# A nanobody against a Leptospiraceae nucleotidyltransferase domain

The surface this nanobody covered was made of helices, strands and loops, with a hydrophobic patch beside an acidic stretch. It belonged to a nucleotidyltransferase domain-containing protein from a Leptospiraceae bacterium. Every structure and binding outcome here came from computer prediction, and none was measured.

Target sequence: MIIQEIQNIIYKKQDEIQILCQKYHIESLRIFGSAIRKDFTMNSDIDLLVEFKKEKIPGFIGFIKIQNEISKIFERHVDLNTPEDLHDFFKEKVNKEAERIYVAA

Starting nanobody: DVQLVESGGGVVQPGGSLRLSCVASGYSIRFHSHGWYRQAPGKEREKVAHIKVTGKTRYADSAKGRFTISRDESKNTVYLQMNSLRPEDTAAYYCRAWELSTGKSYWGQGTLVTVSS

This is the structural model for those sequences.
């Protein structure tokens, strides 16, 4: 369950998140980590798992740009992760805890 | 052709240190994410640490505070510094690289670490 502070930001910035996800061809965006497990602090990153639409995965520069733009929306550093970043061992744990904040229509 | 070659494994006593190296060829490590994985006999392979293309690092709970992943772009090499080694760290250690855009990943052949008195 997403902590209240972060849930308030998602609620307030819902349109900006949707516009960004559409612009960059994002299929789904999920939140995991400390924002879910209630060990979130003022210095915590927001951990996001991004899945892009098929054949729309950005290159290195584009990925950094997306991470920076999402970080501006959340007003704090976002650690943006792909499924490959999480590999099977971490991926299983994240899939059990992650909560969806955007899915393409 | 992409190749990853690990080195630096060996036999060490509990409490000792080793630095593993993963020399990459066929690509620049600047544009890939990298991880160190290990597999003890009879156990599943597990991620120990990674350094993402962004430079962000993450560690398994068993490695936190003892292991440090880093990279040196000038040598096209990824490192795992392992301190305060324990018998439980005995395993084959593998370097992995993965591309952001394609999802392709590459593995080295492994280097053996044995921690025993």
């Amino acid at each position: 369950m997403i902590i209240q502070e972060i849930q308030n930001i998602i609620y307030k910035k819902q349109d900006e998140i949707q516009i960004l996800c559409q612009k960059y061809h994002i299929e789904s965006l999920r939140i995991f980590g400390s924002a879910i497990r209630k060990d979130f602090t003022m210095n915590s990153d927001i951990d996001l798992l991004v899945e892009f639409k098929k054949e729309k995965i950005p290159g290195f520069i584009g990925f950094i740009k997306i991470q920076n733009e999402i970080s501006k929306i959340f007003e704090r550093h976002v650690d943006l992760n792909t499924p490959e970043d999480l590999h099977d061992f971490f991926k299983e744990k994240v899939n059990k805890e992650a909560e969806r904040i955007y899915v393409a229509a | 052709d992409v190749q990853l070659v690990e080195s630096g494994g060996g036999v060490v006593q509990p409490g000792g240190s080793l630095r593993l190296s993963c020399v990459a060829s066929g690509y620049s490590i600047r544009f890939h994410s990298h991880g160190w994985y290990r597999q003890a006999p009879g156990k599943e392979r597990e991620k120990v640490a990674h350094i993402k293309v962004t430079g962000k690092t993450r560690y398994a709970d068993s490695a936190k505070g003892r292991f440090t992943i880093s990279r040196d772009e000038s040598k096209n090499t990824v490192y795992l510094q392992m301190n305060s080694l324990r018998p439980e760290d005995t395993a084959a250690y593998y370097c992995r690289a993965w591309e952001l855009s394609t999802g392709k990943s590459y593995w080295g052949q492994g280097t053996l670490v044995t921690v025993s008195s």

Numbering runs sequentially along each chain, without an antibody scheme. Swaps always belong to the binder, and the residues they touch belong to the target. Each variant was built on the baseline, the best design up to that point.

## The hydrophobic patch and its acidic neighbours

We began with F31V, K52Q, W98K and L100Y. The binder's Phe31 had rested on the target's Phe60, Trp98 on Glu84 and Asp85, and Leu100 on Gly59 and Phe63. Its Lys52 had formed a salt bridge with Asp79 and hydrogen bonds to Asn81 and the Leu80 backbone. Placed in the baseline, these swaps shifted predicted binding sharply for the worse. No reliable pose emerged, perhaps because so many contacts were disturbed at once.

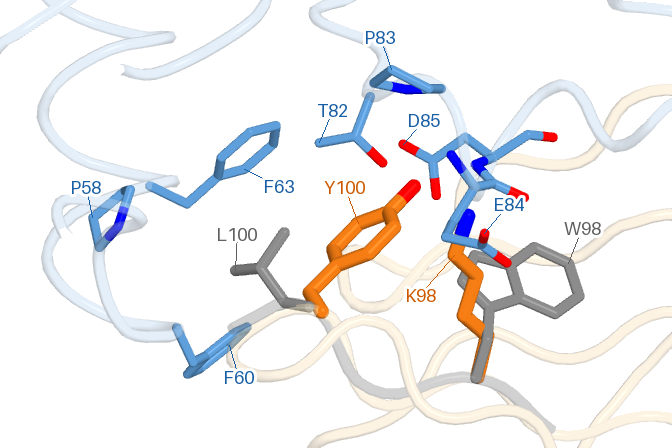
L100Y and W98K, laid onto the earlier pose near the target's Phe63, Glu84 and Asp85, with old side chains gray, new ones orange and target residues blue. In every panel, a dashed line is a polar contact in that particular model; some don't hold up in repeat predictions, and the text doesn't count them.

Next came F31W, H50V, W98G and G103R. Besides the Phe31 and Trp98 contacts, this involved His50, which grazed Asp85, and Gly103, which grazed Glu84. The baseline remained by far the better predicted binder. The variant's placement was uncertain, though glycine could hardly have replaced tryptophan's packing.

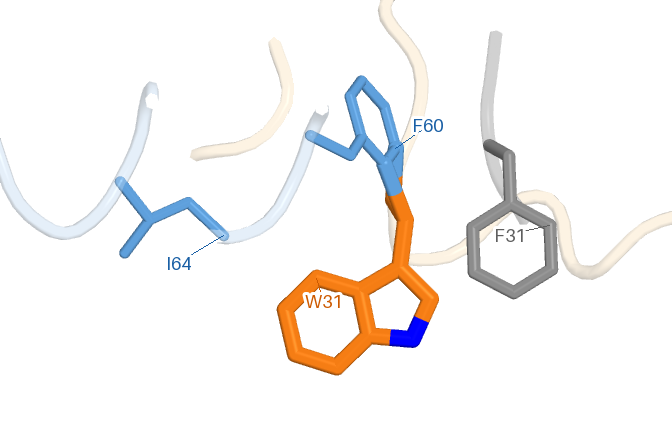
F31W beside the target's Phe60 and Ile64.

F31D, K56S, L100N and S101D followed. Phe31, Leu100 and Ser101 had faced the hydrophobic patch, the last touching Ile57, while Lys56 had paired with Asp45. Here was what the swaps did: they lowered predicted affinity steeply. There was no trustworthy pose, but losing a salt bridge while making the hydrophobic contacts polar was a plausible cause.

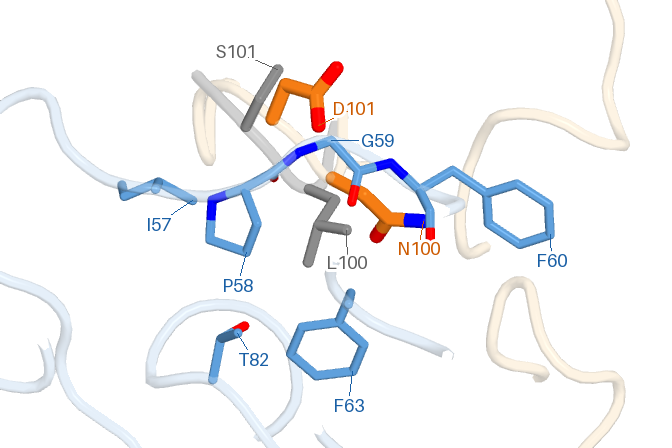
L100N and S101D, laid onto the earlier pose by the target's Ile57, Gly59 and Phe63.

We then had S33D, V53Y, R58K and G103D. Ser33 and Gly103 had brushed Asp85 and Glu84, Val53 had leaned on Phe60, and Arg58 had bridged Asp47 and Asp79. The computed verdict was a large decline, with no settled pose. The new aspartates may have been repelled by their acidic neighbours.

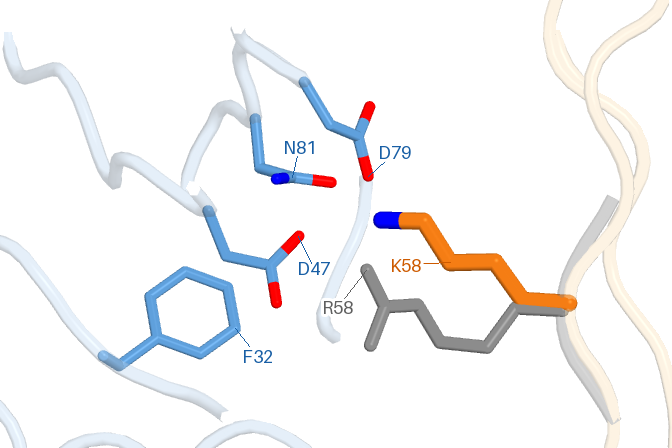
R58K, laid onto the earlier pose near the target's Asp47, Asp79 and Asn81.

F31Y, L100F, S101L and G103K altered the side chains facing Phe60, Phe63, Ile57 and Glu84, respectively. When we introduced them, we saw looser modelled binding. Phe100 added Phe60, and Leu101 reached Pro58, Phe63 and Thr82. However, Lys103 found no steady partner, and the binder's Thr54 lost Phe63 and Ile64. Extra bulk may have displaced existing packing.

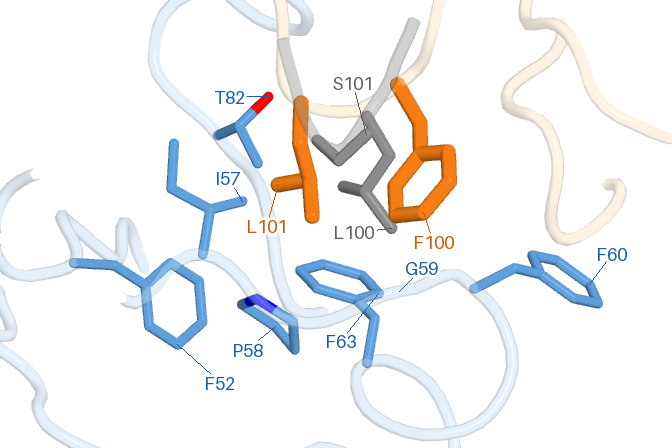
L100F and S101L against the target's Ile57, Pro58, Phe60 and Phe63.

K52F, R96K, L100H and S101N changed Lys52's polar network, Arg96's salt bridge with Glu84, and the CDR3 packing on Ile57 and Phe63. This complex was predicted to hold far less tightly than the baseline. Without a dependable pose, no single swap could be blamed.

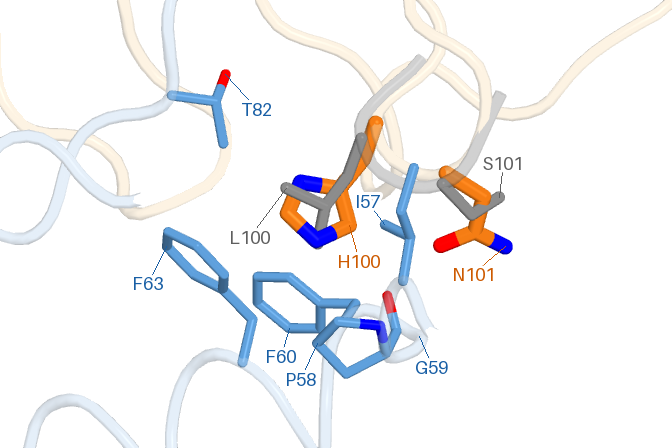
L100H and S101N near the target's Ile57, Gly59 and Phe63.

## Around Asp85 and the flanking aromatic rings

K52S and G103V replaced the lysine bonded to Asp79, Leu80 and Asn81 and the glycine skimming Glu84. Together they shifted predicted binding favorably, and this became the baseline. Ser52 only grazed Asp85, but Val103 packed against Glu84, and the binder's His50 and Tyr37 gained hydrogen bonds to Asp85 and Asp88. Its Arg58 lost the Asp79 salt bridge and Arg96 lost Glu84. The interface seemed to have resettled, with neither swap separately responsible as far as we could tell.

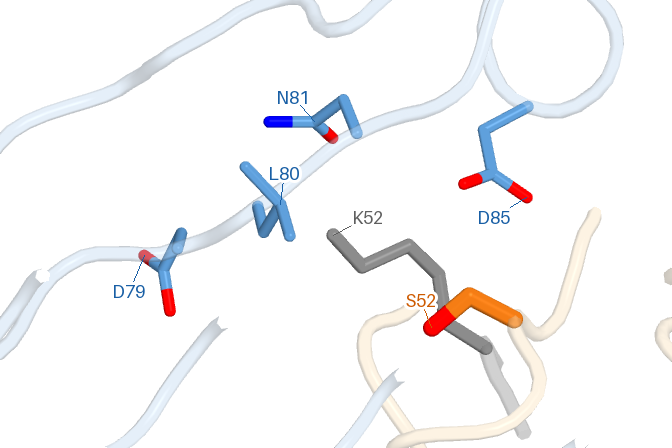
K52S beside the target's Asp79, Leu80, Asn81 and Asp85.

Then came R58I and S101I. Arg58 now hydrogen-bonded to Asn81 and lay against Leu86, Phe89 and Phe90, while Ser101 skimmed Ile57 through Gly59. The baseline stayed much the stronger predicted binder. No pose was convincing, though isoleucine could not have kept the Asn81 bond.

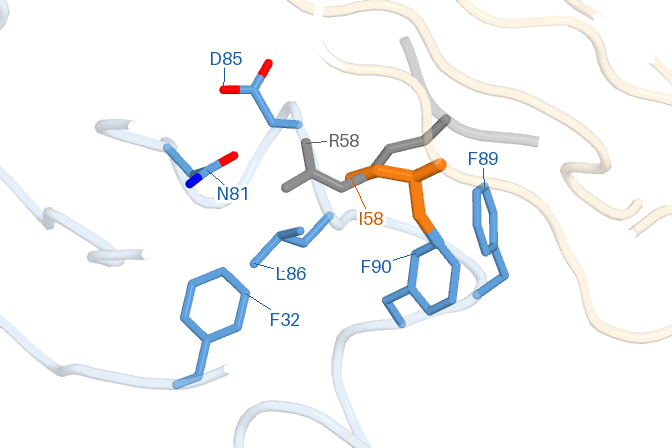
R58I near the target's Asn81, Leu86, Phe89 and Phe90.

V53Y, R58K, L100W and S101R revisited those two positions, along with Val53 on Phe60 and Phe63, and Leu100 on Gly59 and Phe63. They cut predicted affinity heavily and left the placement unresolved. Three larger side chains may have crowded the hydrophobic patch.

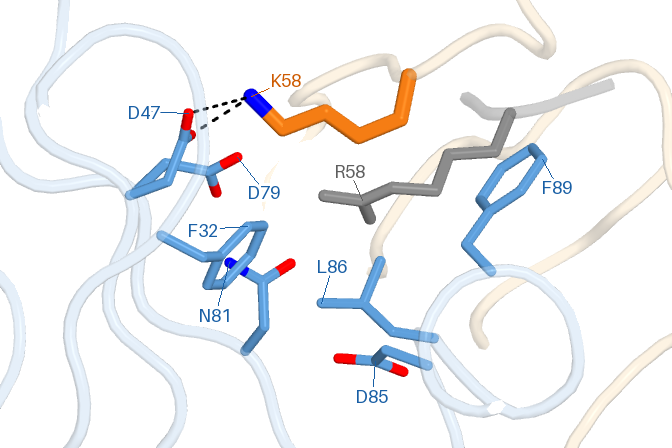
R58K near the target's Asp79, Asn81 and Phe89.

R30L and T54N changed an arginine just touching Phe60 and a threonine resting on Phe63. The computed result was a steep decline, without a credible pose. Those modest contacts did not explain so large an effect.

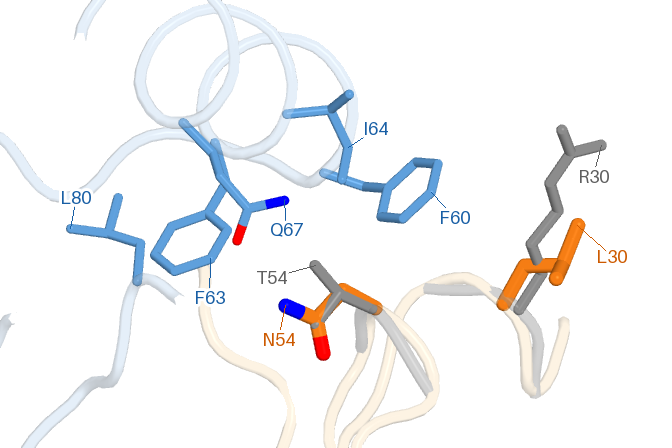
T54N and R30L, laid onto the earlier pose by the target's Phe60, Phe63 and Ile64.

S52K, V53L, R58Y and V103Q came together. Ser52 had brushed Asp85, Val53 had covered Phe60 and Phe63, Arg58 had spanned Asn81 to Phe90, and Val103 had met Glu84. Introducing them gave tighter modelled binding and a new baseline. Lys52 recovered its network, Leu53 kept both rings, and Gln103 touched Ile57. Tyr58 hydrogen-bonded to Asp79 and Asn81 while packing on Phe89 and Phe90, a natural fit for a ring with a polar tip. The binder's Lys47 and Arg96 also formed salt bridges with Asp88 and Glu84. The credit belonged to the set.

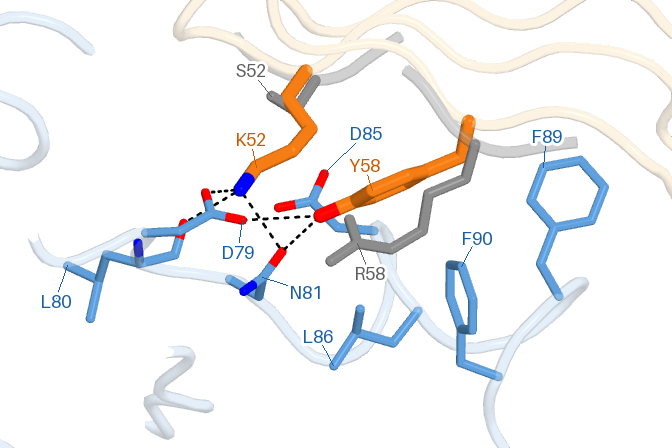
R58Y and S52K among the target's Asp79, Asn81, Phe89 and Phe90.

## CDR2 and CDR3 across Phe63, Asp79 and Phe89

L53S and S101G shortened the side chains lying on Phe60 and Phe63 and alongside Ile57 through Gly59. The complex was predicted to be far weaker, and its geometry was uncertain. Serine probably left the two rings poorly covered.

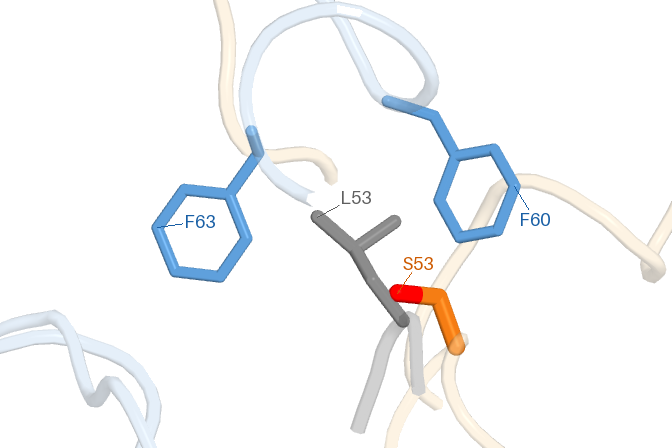
L53S beside the target's Phe60 and Phe63.

L53R and Y58E put charges where leucine had met those rings and tyrosine had bonded to Asp79 and Asn81. In the baseline, they moved predicted binding strongly downward. Arg53 gained a salt bridge with Asp85 but lost Phe63, and Glu58 kept only Phe89. The new ion pair apparently could not repay the lost packing and hydrogen bonds.

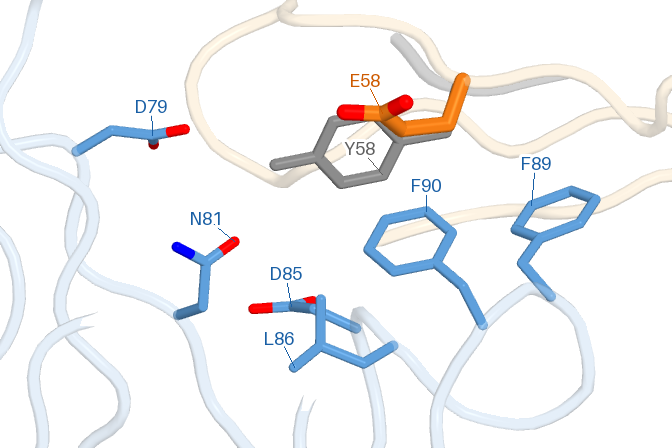
Y58E near the target's Asp79, Asn81 and Phe89.

K56R and Y58R changed two partners of Asp79, one through a salt bridge and one through a hydrogen bond. The baseline was again the better predicted binder. Both arginines paired with Asp79, and Arg56 also reached Asp45, but the binder's Lys47 lost its bridge to Asp88. The contacts gave no clear explanation, and extra salt bridges were no guarantee.

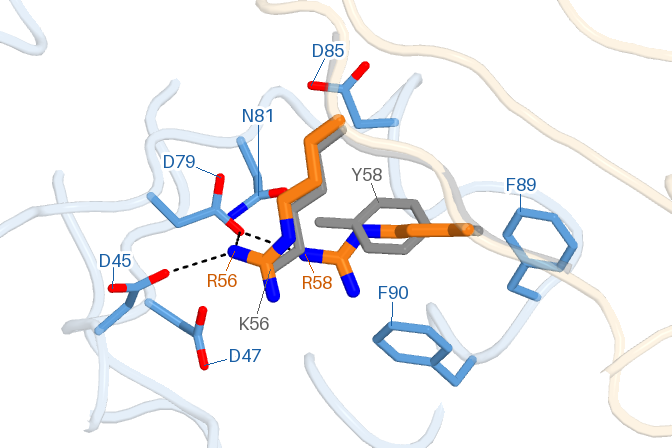
Y58R and K56R by the target's Asp45, Asp79 and Phe89.

Next were S28P, H32W, Y58R and W98F. Ser28 and His32 had no steady partners, Tyr58 held Asp79, Asn81, Phe89 and Phe90, and Trp98 rested on Glu84. The swaps kept predicted affinity about the same, so the baseline stayed. Pro28 and Trp32 made no lasting contact, Arg58 retained Asn81 and Phe89, and Phe98 retained Glu84. Gains elsewhere, such as the binder's Leu100 reaching Thr82, may have offset the losses.

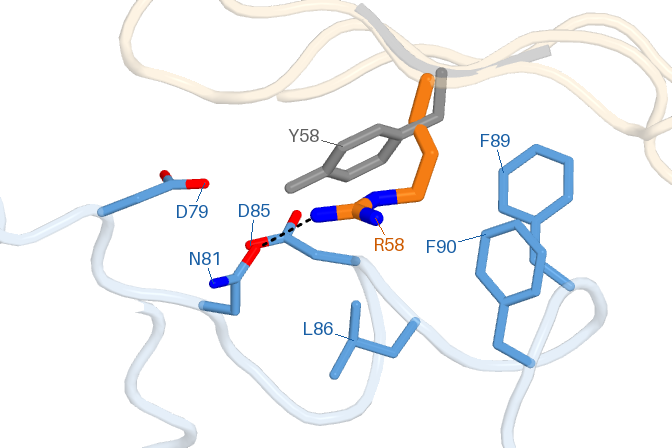
Y58R beside the target's Asn81 and Phe89.

R30G and L100D removed a light touch on Phe60 and a leucine nestled against Ile57, Pro58 and Phe63. The computed call was a large decline, with no reliable pose. Burying a carboxylate in that hydrophobic spot would probably have been costly.

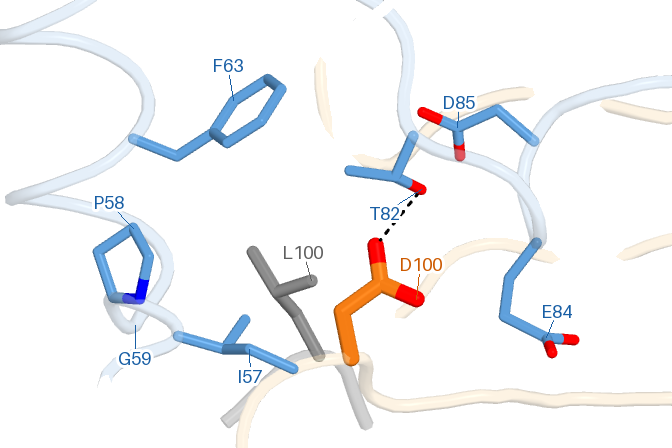
L100D near the target's Ile57, Pro58 and Phe63.

## Phe60 and the acidic stretch

F31Y and K52R were conservative swaps at the Phe60 contact and the network around Asp79. With them we saw looser modelled binding. Both new residues kept their predecessors' partners, but the binder's Tyr58 lost its hydrogen bond to Asp79. The broader arginine may have nudged it aside.

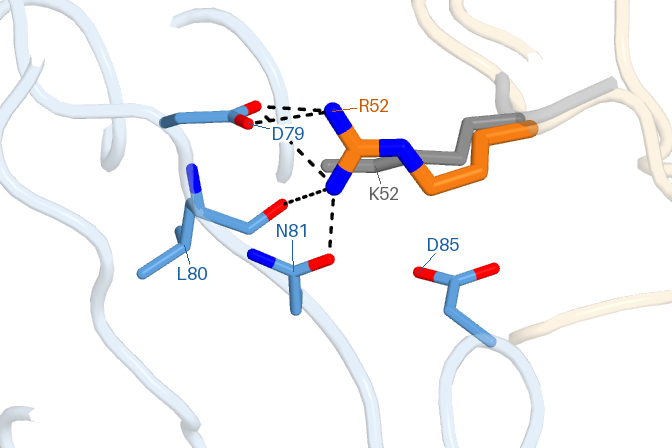
K52R among the target's Asp79, Leu80, Asn81 and Asp85.

H50E and Y58D replaced a histidine hydrogen-bonded to Asp85 and the tyrosine bonded to Asp79 and Asn81. This complex was predicted to hold much less tightly. Glu50 sat close to Asp85, Asp58 kept only Phe89, and the binder's Lys47 lost its Asp88 bridge. Repulsion between like charges was the likely reason.

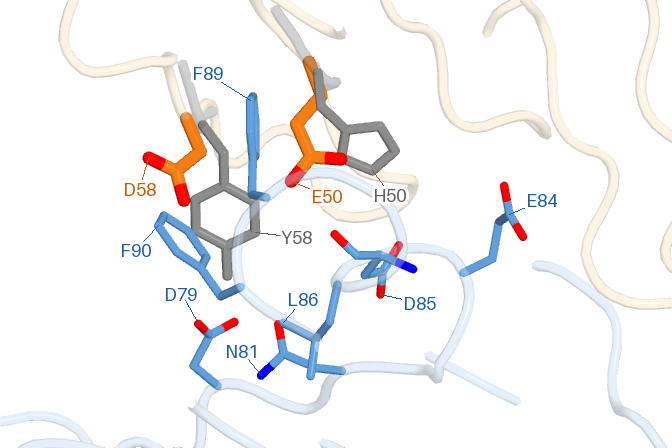
Y58D and H50E facing the target's Asp79, Asp85 and Phe89.

F31E and W98F changed the rings resting on Phe60 and Glu84. Placed in the baseline, they shifted predicted binding favorably and were kept. Glu31 only grazed Phe60, Phe98 still packed against Glu84, and the binder's Leu100 gained Thr82. That gain had also accompanied W98F earlier, so the smaller ring may have let CDR3 settle closer, though neither swap was tested alone.

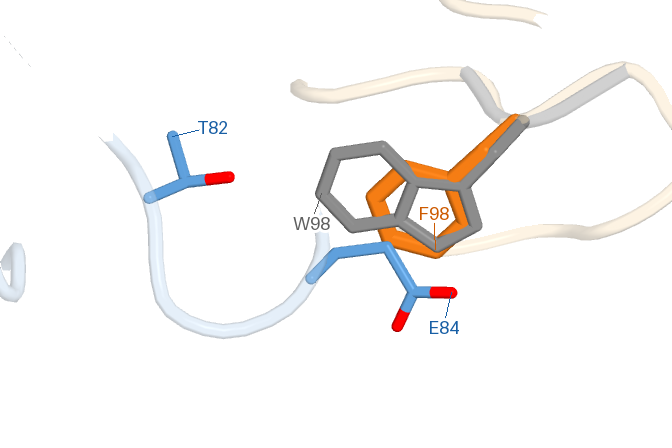
W98F beside the target's Thr82 and Glu84.

## The interface as a whole

That last variant was the best overall. It carried F31E, V53L, R58Y, W98F and G103Q, with Lys52 restored. Its modelled interface was confident, and it was predicted to bind far better than the start.

Final nanobody: DVQLVESGGGVVQPGGSLRLSCVASGYSIREHSHGWYRQAPGKEREKVAHIKLTGKTYYADSAKGRFTISRDESKNTVYLQMNSLRPEDTAAYYCRAFELSTQKSYWGQGTLVTVSS

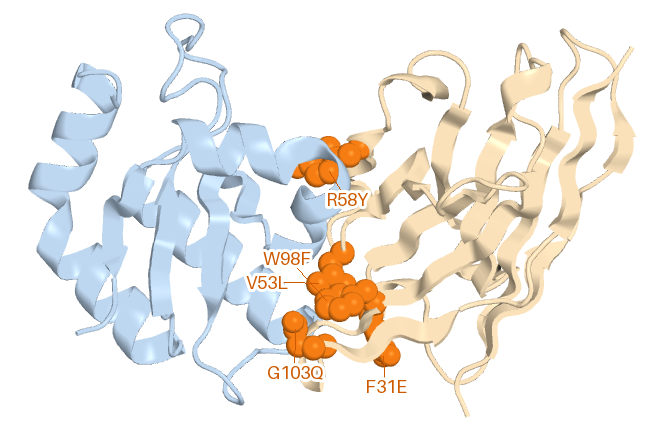
The final complex, with the target pale blue, the binder pale orange and side chains differing from the start as orange spheres.

So what did this target want? The predictions favored medium-sized aliphatic side chains on its hydrophobic patch: the binder's Leu53 on Phe60 and Phe63, and Leu100 on Ile57, Pro58 and Phe63. Every variant that put something polar or aromatic at either position fared worse, although always alongside other swaps. Position 31 did not need a ring.

Along the acidic stretch, they favored positive or hydrogen-bonding partners: the binder's Lys52 and Lys56 at Asp79, His50 at Asp85, Arg96 at Glu84 and Lys47 at Asp88. Serine at 52 also worked in one combination. Position 58 suited a side chain that could both bond to Asn81 and lie on Phe89, with tyrosine in the best design and arginine workable. Position 98 suited an aromatic ring against Glu84.

The predictions argued against acids at binder positions 50, 58 and 100, and against adding bulk or salt bridges for their own sake. They also counselled caution at Arg30, Thr54 and Ser101, which no improved variant had changed.